Biochemist: The target is the SprT-like protein from Staphylococcus, with this sequence: MNNQELQKLTESIAMNDFNQPFQHRVFFNKRLRTTGGRYMLESHHIEINPKQYETYGKQALIDIIKHELCHYFLHIEGKGYQHKD

The starting antibody Fv is: VH: DVQLQESGPSLVKPSQTLSLTCSVTGDSSRKGIWSWIRKFPGNRLEYMGYVLSRSFASYNPSLKSRISITRDTSKNQYYLDLNSVTTEDTATYYCANLTLSYWGQGTLVTVSA VL: DIVLTQSPATLSVTPGNSVSLSCRASQSISNYLHWYQQKSHESPRLLIKAASTLESGIPSRFSGSGSGTDFTLSINSVETEDFGMYFCQQFKSILLTFGGGTKLEIK

Computed backbone of the complex, before any changes:
């Protein structure tokens, strides 16, 4: 799975499970060692550890994406952005 | 608007499982991610966790071995189970959305022999 | 965990006077802090978002300031309906945490 496929998967999960668009970037970061993913507060982007997908499969990746999207939407709503633009 | 209502027993015996239901209604009830929070005697608030889907929930690490948060999408209901309770679990329990901008009315649960 | 310390624990004030409530974080949380009010027998009500943004429907006598570790909720000309508990809450971490609260009471 490449970054373009990851972006589309994340956007799909945002609409299907959160009923909100993901409007920022997601990509794999090979430098992540112990964490499965992280949400970057300043840039609003999400980074995913590719080892999680490679080792544990697609469902593990989807669960990590869901977790980071919760943090993303918590931050977007908490900063006073509208639910939708 | 979203309305949240907690329900369940007001008295639970030590070592039993505390089980509560959050019923969610209103225009946004199908879209949200719903959380549980409790307020102890003495006014301390503790975030307990949330549920996104049947297979995905996130919990406060201090409760992780005892807590389960689940959902029934057909009823738009969200459930809290807290195992092996003690008197220290006596609190008012609230459900709320992920960002804690909408809260239920709260339900007092007393853990007593 | 990010610990929030509120002070004072209790603040007595005569209606019409102004007050400030303090919240201090154990680490920098930038502006990722909310303020809530909770009156007796009511649920918490969101007052201030992201340190300084007034929530819709909240009177303009409420304001918030601060960033990093030190935050202040100010109430200009306290009214009798303002008495109750005030909590700060951080949302920098997805493990949300609350301050211990300040009780605002009539002097």
């Amino acid at each position: 799975m490449n970054n373009q496929e990851l972006q589309k998967l994340t956007e799909s999960i945002a609409m299907n499970d959160f009923n909100q668009p993901f409007q920022h970037r997601v990509f794999f970061n090979k430098r992540l060692r112990t964490t499965g993913g992280r949400y970057m507060l300043e840039s609003h982007h999400i980074e995913i550890n590719p080892k999680q997908y490679e080792t544990y499969g697609k469902q593990a990746l989807i669960d990590i994406i869901k977790h980071e999207l919760c943090h993303y939407f918590l931050h977007i709503e908490g900063k006073g952005y509208q639910h939708k633009d | 608007d979203v309305q949240l209502q907690e329900s369940g027993p007001s008295l639970v015996k030590p070592s039993q499982t505390l089980s509560l239901t959050c019923s969610v209604t209103g225009d946004s009830s199908r879209k949200g991610i719903w959380s549980w929070i409790r307020k102890f005697p003495g006014n301390r608030l503790e975030y307990m966790g949330y549920v996104l889907s049947r297979s995905f929930a996130s919990y406060n690490p201090s409760l992780k071995s005892r807590i389960s948060i689940t959902r029934d999408t057909s009823k738009n209901q969200y459930y809290l189970d807290l195992n092996s309770v003690t008197t220290e679990d006596t609190a008012t329990y609230y459900c709320a959305n992920l960002t804690l901008s909408y809260w239920g009315q709260g339900t007092l649960v007393t853990v007593s022999a | 965990d990010i610990v929030l310390t509120q002070s004072p624990a209790t603040l007595s004030v005569t209606p019409g006077n102004s007050v400030s409530l303090s919240c201090r974080a154990s680490q920098s949380i930038s502006n990722y802090l909310h303020w809530y009010q909770q009156k007796s027998h009511e649920s918490p009500r969101l007052l201030i978002k992201a340190a300084s943004t007034l929530e819709s429907g909240i009177p303009s006598r409420f304001s918030g300031s601060g960033s990093g570790t030190d935050f202040t909720l100010s109430i200009n000309s306290v009214e009798t309906e303002d008495f109750g508990m005030y909590f700060c809450q951080q949302f920098k971490s997805i493990l949300l945490t609350f301050g211990g609260g300040t009780k605002l009471e009539i002097k």

Structural biologist: Every structure and every effect on binding here is a model's prediction, not a measurement.

Biochemist: Numbering each chain sequentially, with H: for heavy, L: for light and no prefix for the target, what do H:F56V and L:N31D do?

Structural biologist: Together they are predicted to stabilize the complex, so this candidate becomes the parent for subsequent changes. In CDR-H2, the smaller valine still lies against D63, K66 and H67. In CDR-L1, aspartate turns a hydrogen bond with K79 into a salt bridge. Elsewhere, H:K31 reaches D17, H:S55 hydrogen-bonds to D63 and L:L96 meets L74. The charge pairing plausibly helps, but neither change is tested alone.

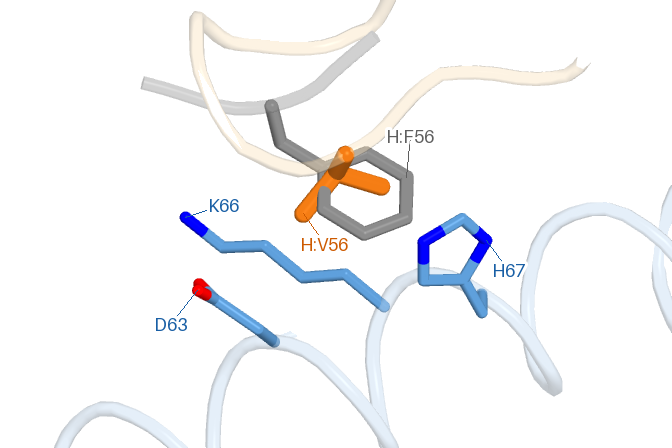
H:F56V beside D63, K66 and H67, with the old side chain gray, the new one orange and target residues blue. The close-ups each come from a single predicted structure, whose polar contacts are dashed; the discussion ignores those that don't recur across predictions.

Biochemist: What about H:L52M with L:L96K?

Structural biologist: That pair is predicted to destabilize the complex severely, and it is dropped. In the parent, H:L52 rests on F18 and K66, while L:L96 in CDR-L3 touches L74. The candidate cannot be placed reliably on the target, so its contacts are unknown. Putting a charge beside the nonpolar L74 may be costly, though the methionine could also contribute.

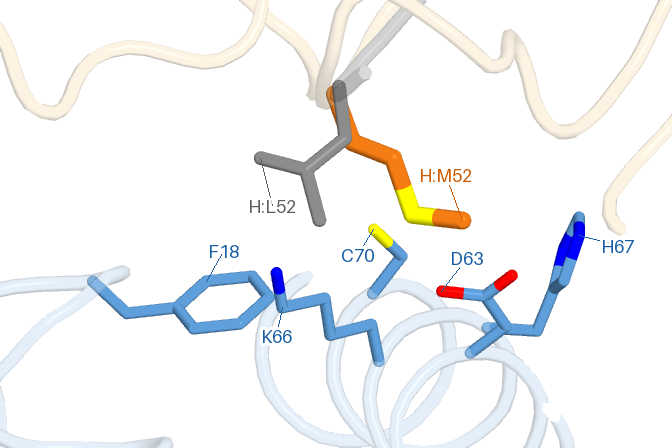
H:L52M overlaid on the parent's pose, near F18, K66 and C70.

Biochemist: And H:V56K alone?

Structural biologist: It is predicted to destabilize the complex, so valine stays. Lysine gives up the packing against K66 and H67 and only grazes D63. The bond from H:S55 to D63 disappears too, and H:K31 loses contacts with N16 and D17. A long, positive side chain may sit poorly so near K66, despite the neighbouring acid.

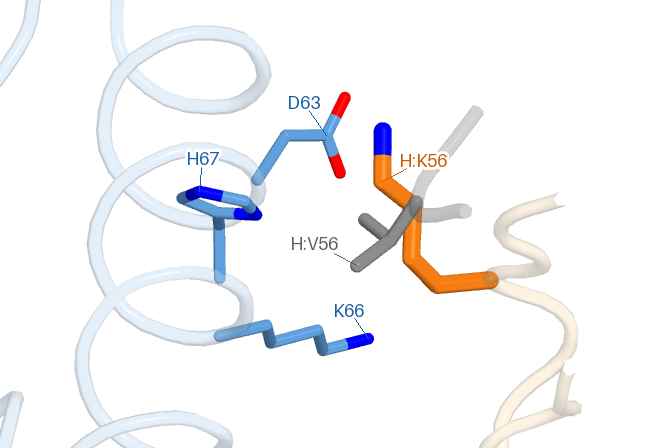
H:V56K with D63, K66 and H67.

Biochemist: How does L:Y32E fare with L:L96F?

Structural biologist: A large destabilization is predicted, and the parent stands. L:Y32 in CDR-L1 normally spans L41, H75 and K79, and L:L96 meets L74, but this candidate has no dependable binding pose. Glutamate may be a poor substitute for the broad ring, or phenylalanine may crowd L74; I cannot separate those possibilities.

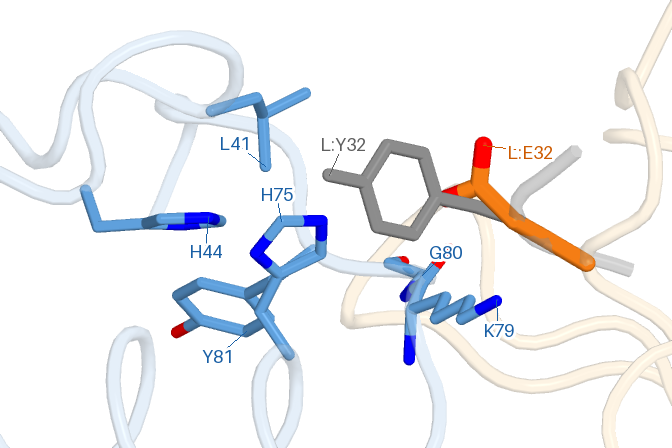
L:Y32E among target residues including L41, H75 and K79.

Biochemist: Suppose the changes are H:L98F and L:Y32R?

Structural biologist: They are predicted to destabilize the complex, and neither is kept. In CDR-H3, phenylalanine retains the leucine's contact with C70 and adds L74. Arginine still touches L41 and H75, even hydrogen-bonding to the latter, but leaves K79. L:D31 also loses its packing against K79, and L:K92 its backbone bond to H71. Repulsion between the arginine and K79 is one possible cause.

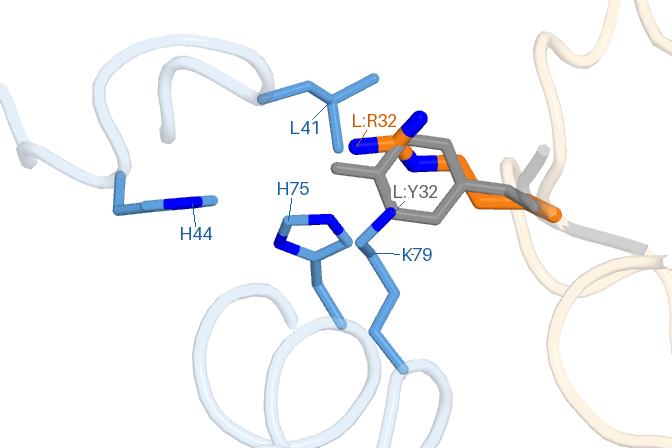
L:Y32R beside L41, H44, H75 and K79.

Biochemist: What does H:L52H do by itself?

Structural biologist: The prediction is a less stable complex, so leucine remains. Histidine touches the same F18 and K66, yet nearby H:S55 loses its bond to D63 and H:V56 leaves K66. At H75, a hydrogen bond from L:Y32 replaces one from the backbone of L:F91. I infer that leucine's nonpolar, branched shape seats CDR-H2 better than a polar ring does.

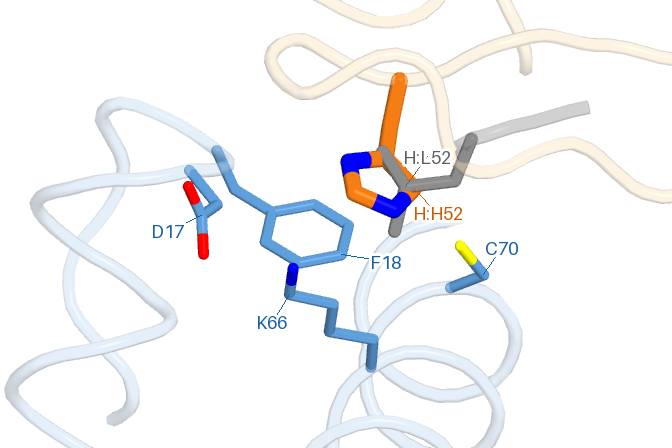
H:L52H with D17, F18, K66 and C70.

Biochemist: How about H:K31T, in CDR-H1?

Structural biologist: Predicted stability is essentially unchanged, and the parent keeps its lysine. That residue hydrogen-bonds to the backbones of M15 and N16 and lies along N16 and D17. Threonine merely brushes F18, while the backbone of H:S29 gains a bond to N19. Either the lysine's contacts are worth little or the new bond compensates.

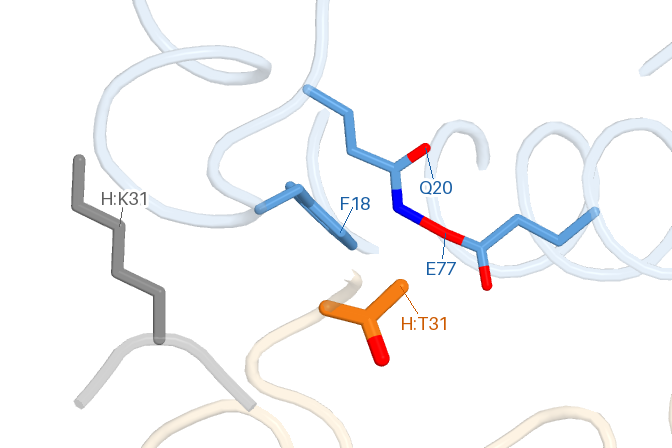
H:K31T near F18, Q20 and E77, with the parent overlaid on the candidate's pose.

Biochemist: What happens with H:I33L and H:S55F?

Structural biologist: This candidate is predicted to destabilize the complex and is set aside. Leucine in CDR-H1 meets F18 just as isoleucine does. Phenylalanine, however, cannot make the serine's hydrogen bond and hardly reaches D63, and H:L98 comes away from C70. Depriving D63 of a polar partner seems a reasonable explanation, although H:I33L may share the responsibility.

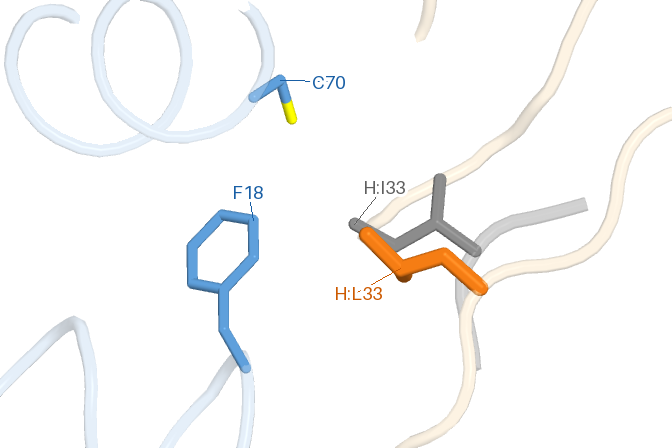
H:I33L next to F18 and C70.

Biochemist: And H:L52Y together with H:L98Q?

Structural biologist: Destabilization is predicted here too, so both leucines stay. Tyrosine adds D17 and C70 to the existing contacts with F18 and K66. Glutamine trades packing against C70 for a hydrogen bond to its backbone, and touches L74. These contacts don't explain the decline; perhaps burying polar groups on this largely nonpolar patch costs more than it returns.

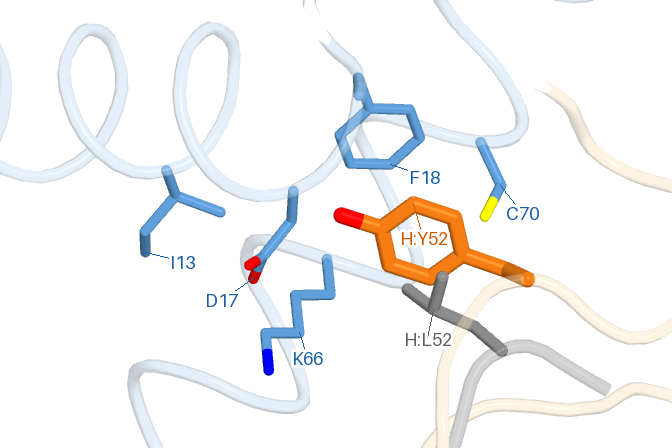
H:L52Y among I13, D17, F18, K66 and C70.

Biochemist: What comes of H:S55K with L:Y32Q?

Structural biologist: They are predicted to destabilize the complex greatly, and both are discarded. Lysine lies against D63 but forms neither the serine's hydrogen bond nor a salt bridge. Glutamine keeps L41 and H75 while losing the tyrosine's reach to K79, and H:K31 pulls away from N16 and D17. Losing the aromatic ring could matter, as with the other L:Y32 replacements, but each comes with a second change.

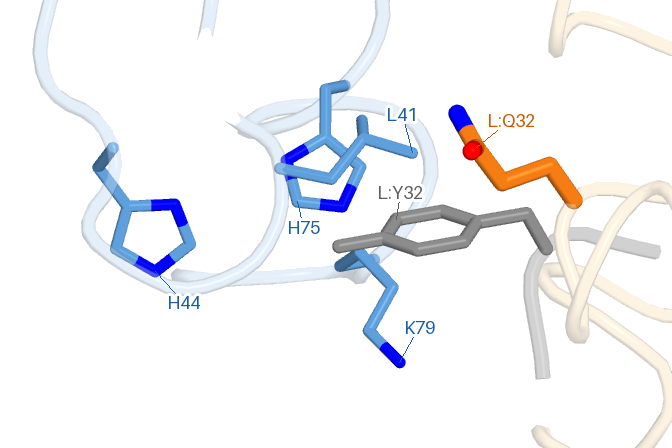
L:Y32Q with L41, H44, H75 and K79.

Biochemist: How do H:K31N and L:F91Y compare with the parent?

Structural biologist: The complex is predicted to be much less stable, so neither carries forward. Asparagine touches N19 in place of the lysine's M15, N16 and D17. In CDR-L3, tyrosine preserves the phenylalanine's contacts with L74, H75 and G78 but loses K79. The packing of L:D31 against K79 and the bond from H:S55 to D63 also go. Since H:K31 tolerates threonine, I suspect the tyrosine's added hydroxyl, though that remains unproven.

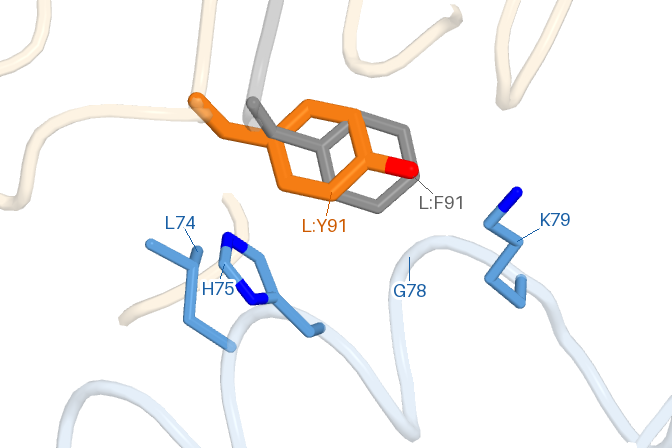
L:F91Y beside L74, H75, G78 and K79.

Biochemist: What about the framework change L:K49R?

Structural biologist: It is predicted to stabilize the complex, and this candidate is the new parent. Lysine only skims E77, G78 and G80. Arginine hydrogen-bonds to the backbones of E77 and G78 and settles against G78 and K79. Its flat guanidinium group offers several donors, which probably suits the backbone carbonyls at this helix end. Elsewhere, H:G32 gains a backbone bond with D17, and H:I33 and L:I94 meet C70, while H:L98, H:T99 and L:D31 shed some packing.

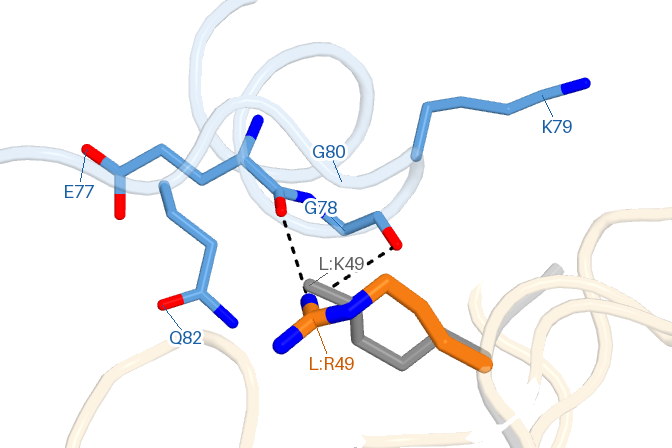
L:K49R with E77, G78, K79, G80 and Q82.

Biochemist: What is the effect of L:I94M?

Structural biologist: It is predicted to leave stability about where it is, so isoleucine is retained. Either side chain in CDR-L3 covers C70, H71 and L74. New hydrogen bonds, from L:Y32 to the backbone of L41 and from the backbone of L:K92 to H71, bring no clear benefit. This spot appears to accept either hydrophobic shape.

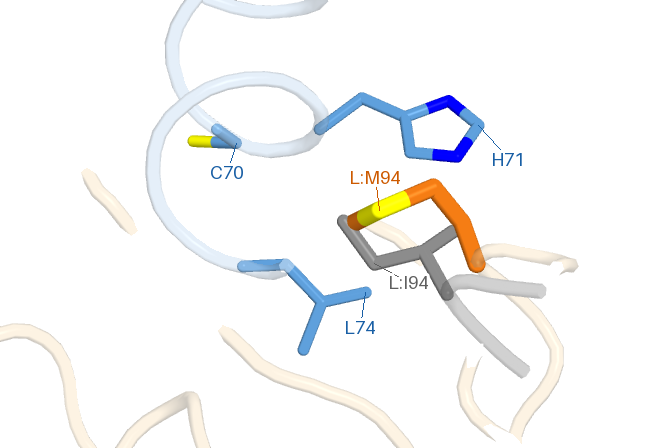
L:I94M against C70, H71 and L74.

Biochemist: And H:I33V combined with H:S55R?

Structural biologist: The pair is predicted to stabilize the complex, and both changes enter the parent. Valine keeps F18 while letting go of C70. Arginine replaces the serine's hydrogen bond to D63 with a salt bridge and lies along Q59 and D63. That bridge, absent with lysine in the earlier candidate, is a plausible source of the gain, but the valine's share is unknown.

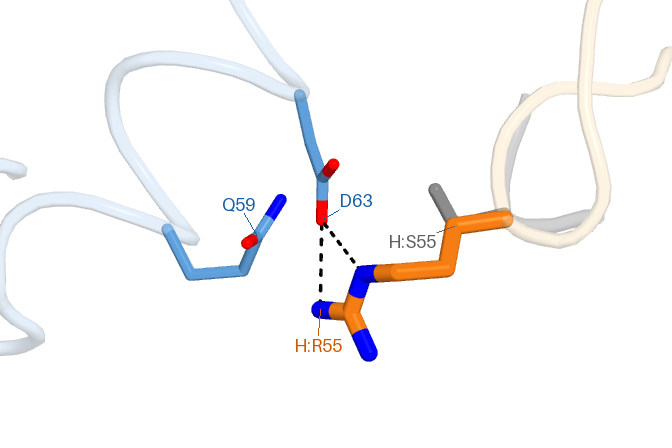
H:S55R beside Q59 and D63.

Biochemist: How does H:K31T do alongside H:T99V?

Structural biologist: The predicted effect on stability is roughly neutral, and the parent is unchanged. Threonine touches D17 and F18, giving up the lysine's bond to the M15 backbone and its contacts with N16 and N19. In CDR-H3, valine keeps E77 and adds L74 and G78. Both positions may be tolerant, or their effects may cancel.

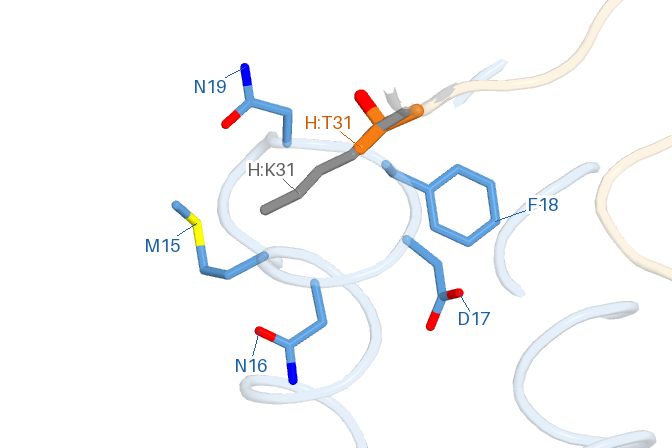
H:K31T with M15, N16, D17, F18 and N19.

Biochemist: Which design is best overall?

Structural biologist: The one carrying H:I33V, H:S55R, H:F56V, L:N31D and L:K49R, whose complex is predicted to be far more stable than the starting one. Its sequence is: VH: DVQLQESGPSLVKPSQTLSLTCSVTGDSSRKGVWSWIRKFPGNRLEYMGYVLSRRVASYNPSLKSRISITRDTSKNQYYLDLNSVTTEDTATYYCANLTLSYWGQGTLVTVSA VL: DIVLTQSPATLSVTPGNSVSLSCRASQSISDYLHWYQQKSHESPRLLIRAASTLESGIPSRFSGSGSGTDFTLSINSVETEDFGMYFCQQFKSILLTFGGGTKLEIK

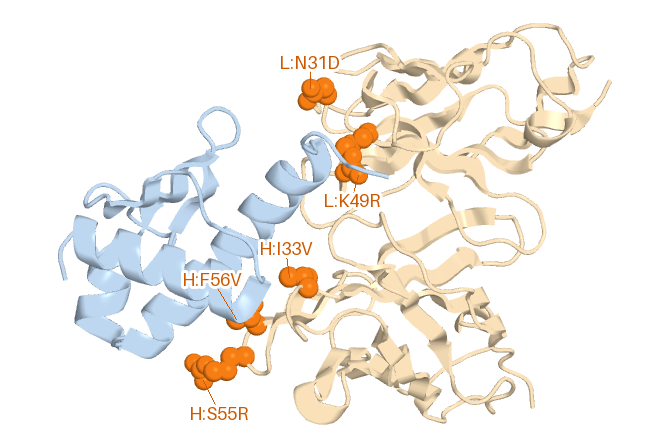
The whole final complex, with the target pale blue, the binder pale orange and side chains that differ from the start as orange spheres.

Biochemist: So what does this target want from a binder?

Structural biologist: The predictions favor a hydrophobic centre flanked by well-placed charges. H:V33 and H:L52 cover F18, H:Y50 meets C70, and compact H:V56 rests on K66. H:L98, L:F91, L:I94 and L:L96 gather around L74, while the ring of L:Y32 spans L41, H75 and K79. Around them, the preferred partners are H:R55 for D63, acidic L:D31 for K79, and L:R49 for the backbones of E77 and G78, the only gain traced to a single change. There is latitude for threonine at H:31 and methionine at L:94.

The predictions argue most directly against histidine at H:52 and lysine at H:56. Less certainly, because the changes come in pairs, they discourage replacing L:Y32 or L:L96, adding a hydroxyl to L:F91, or making the central leucines more polar, even when that creates extra contacts.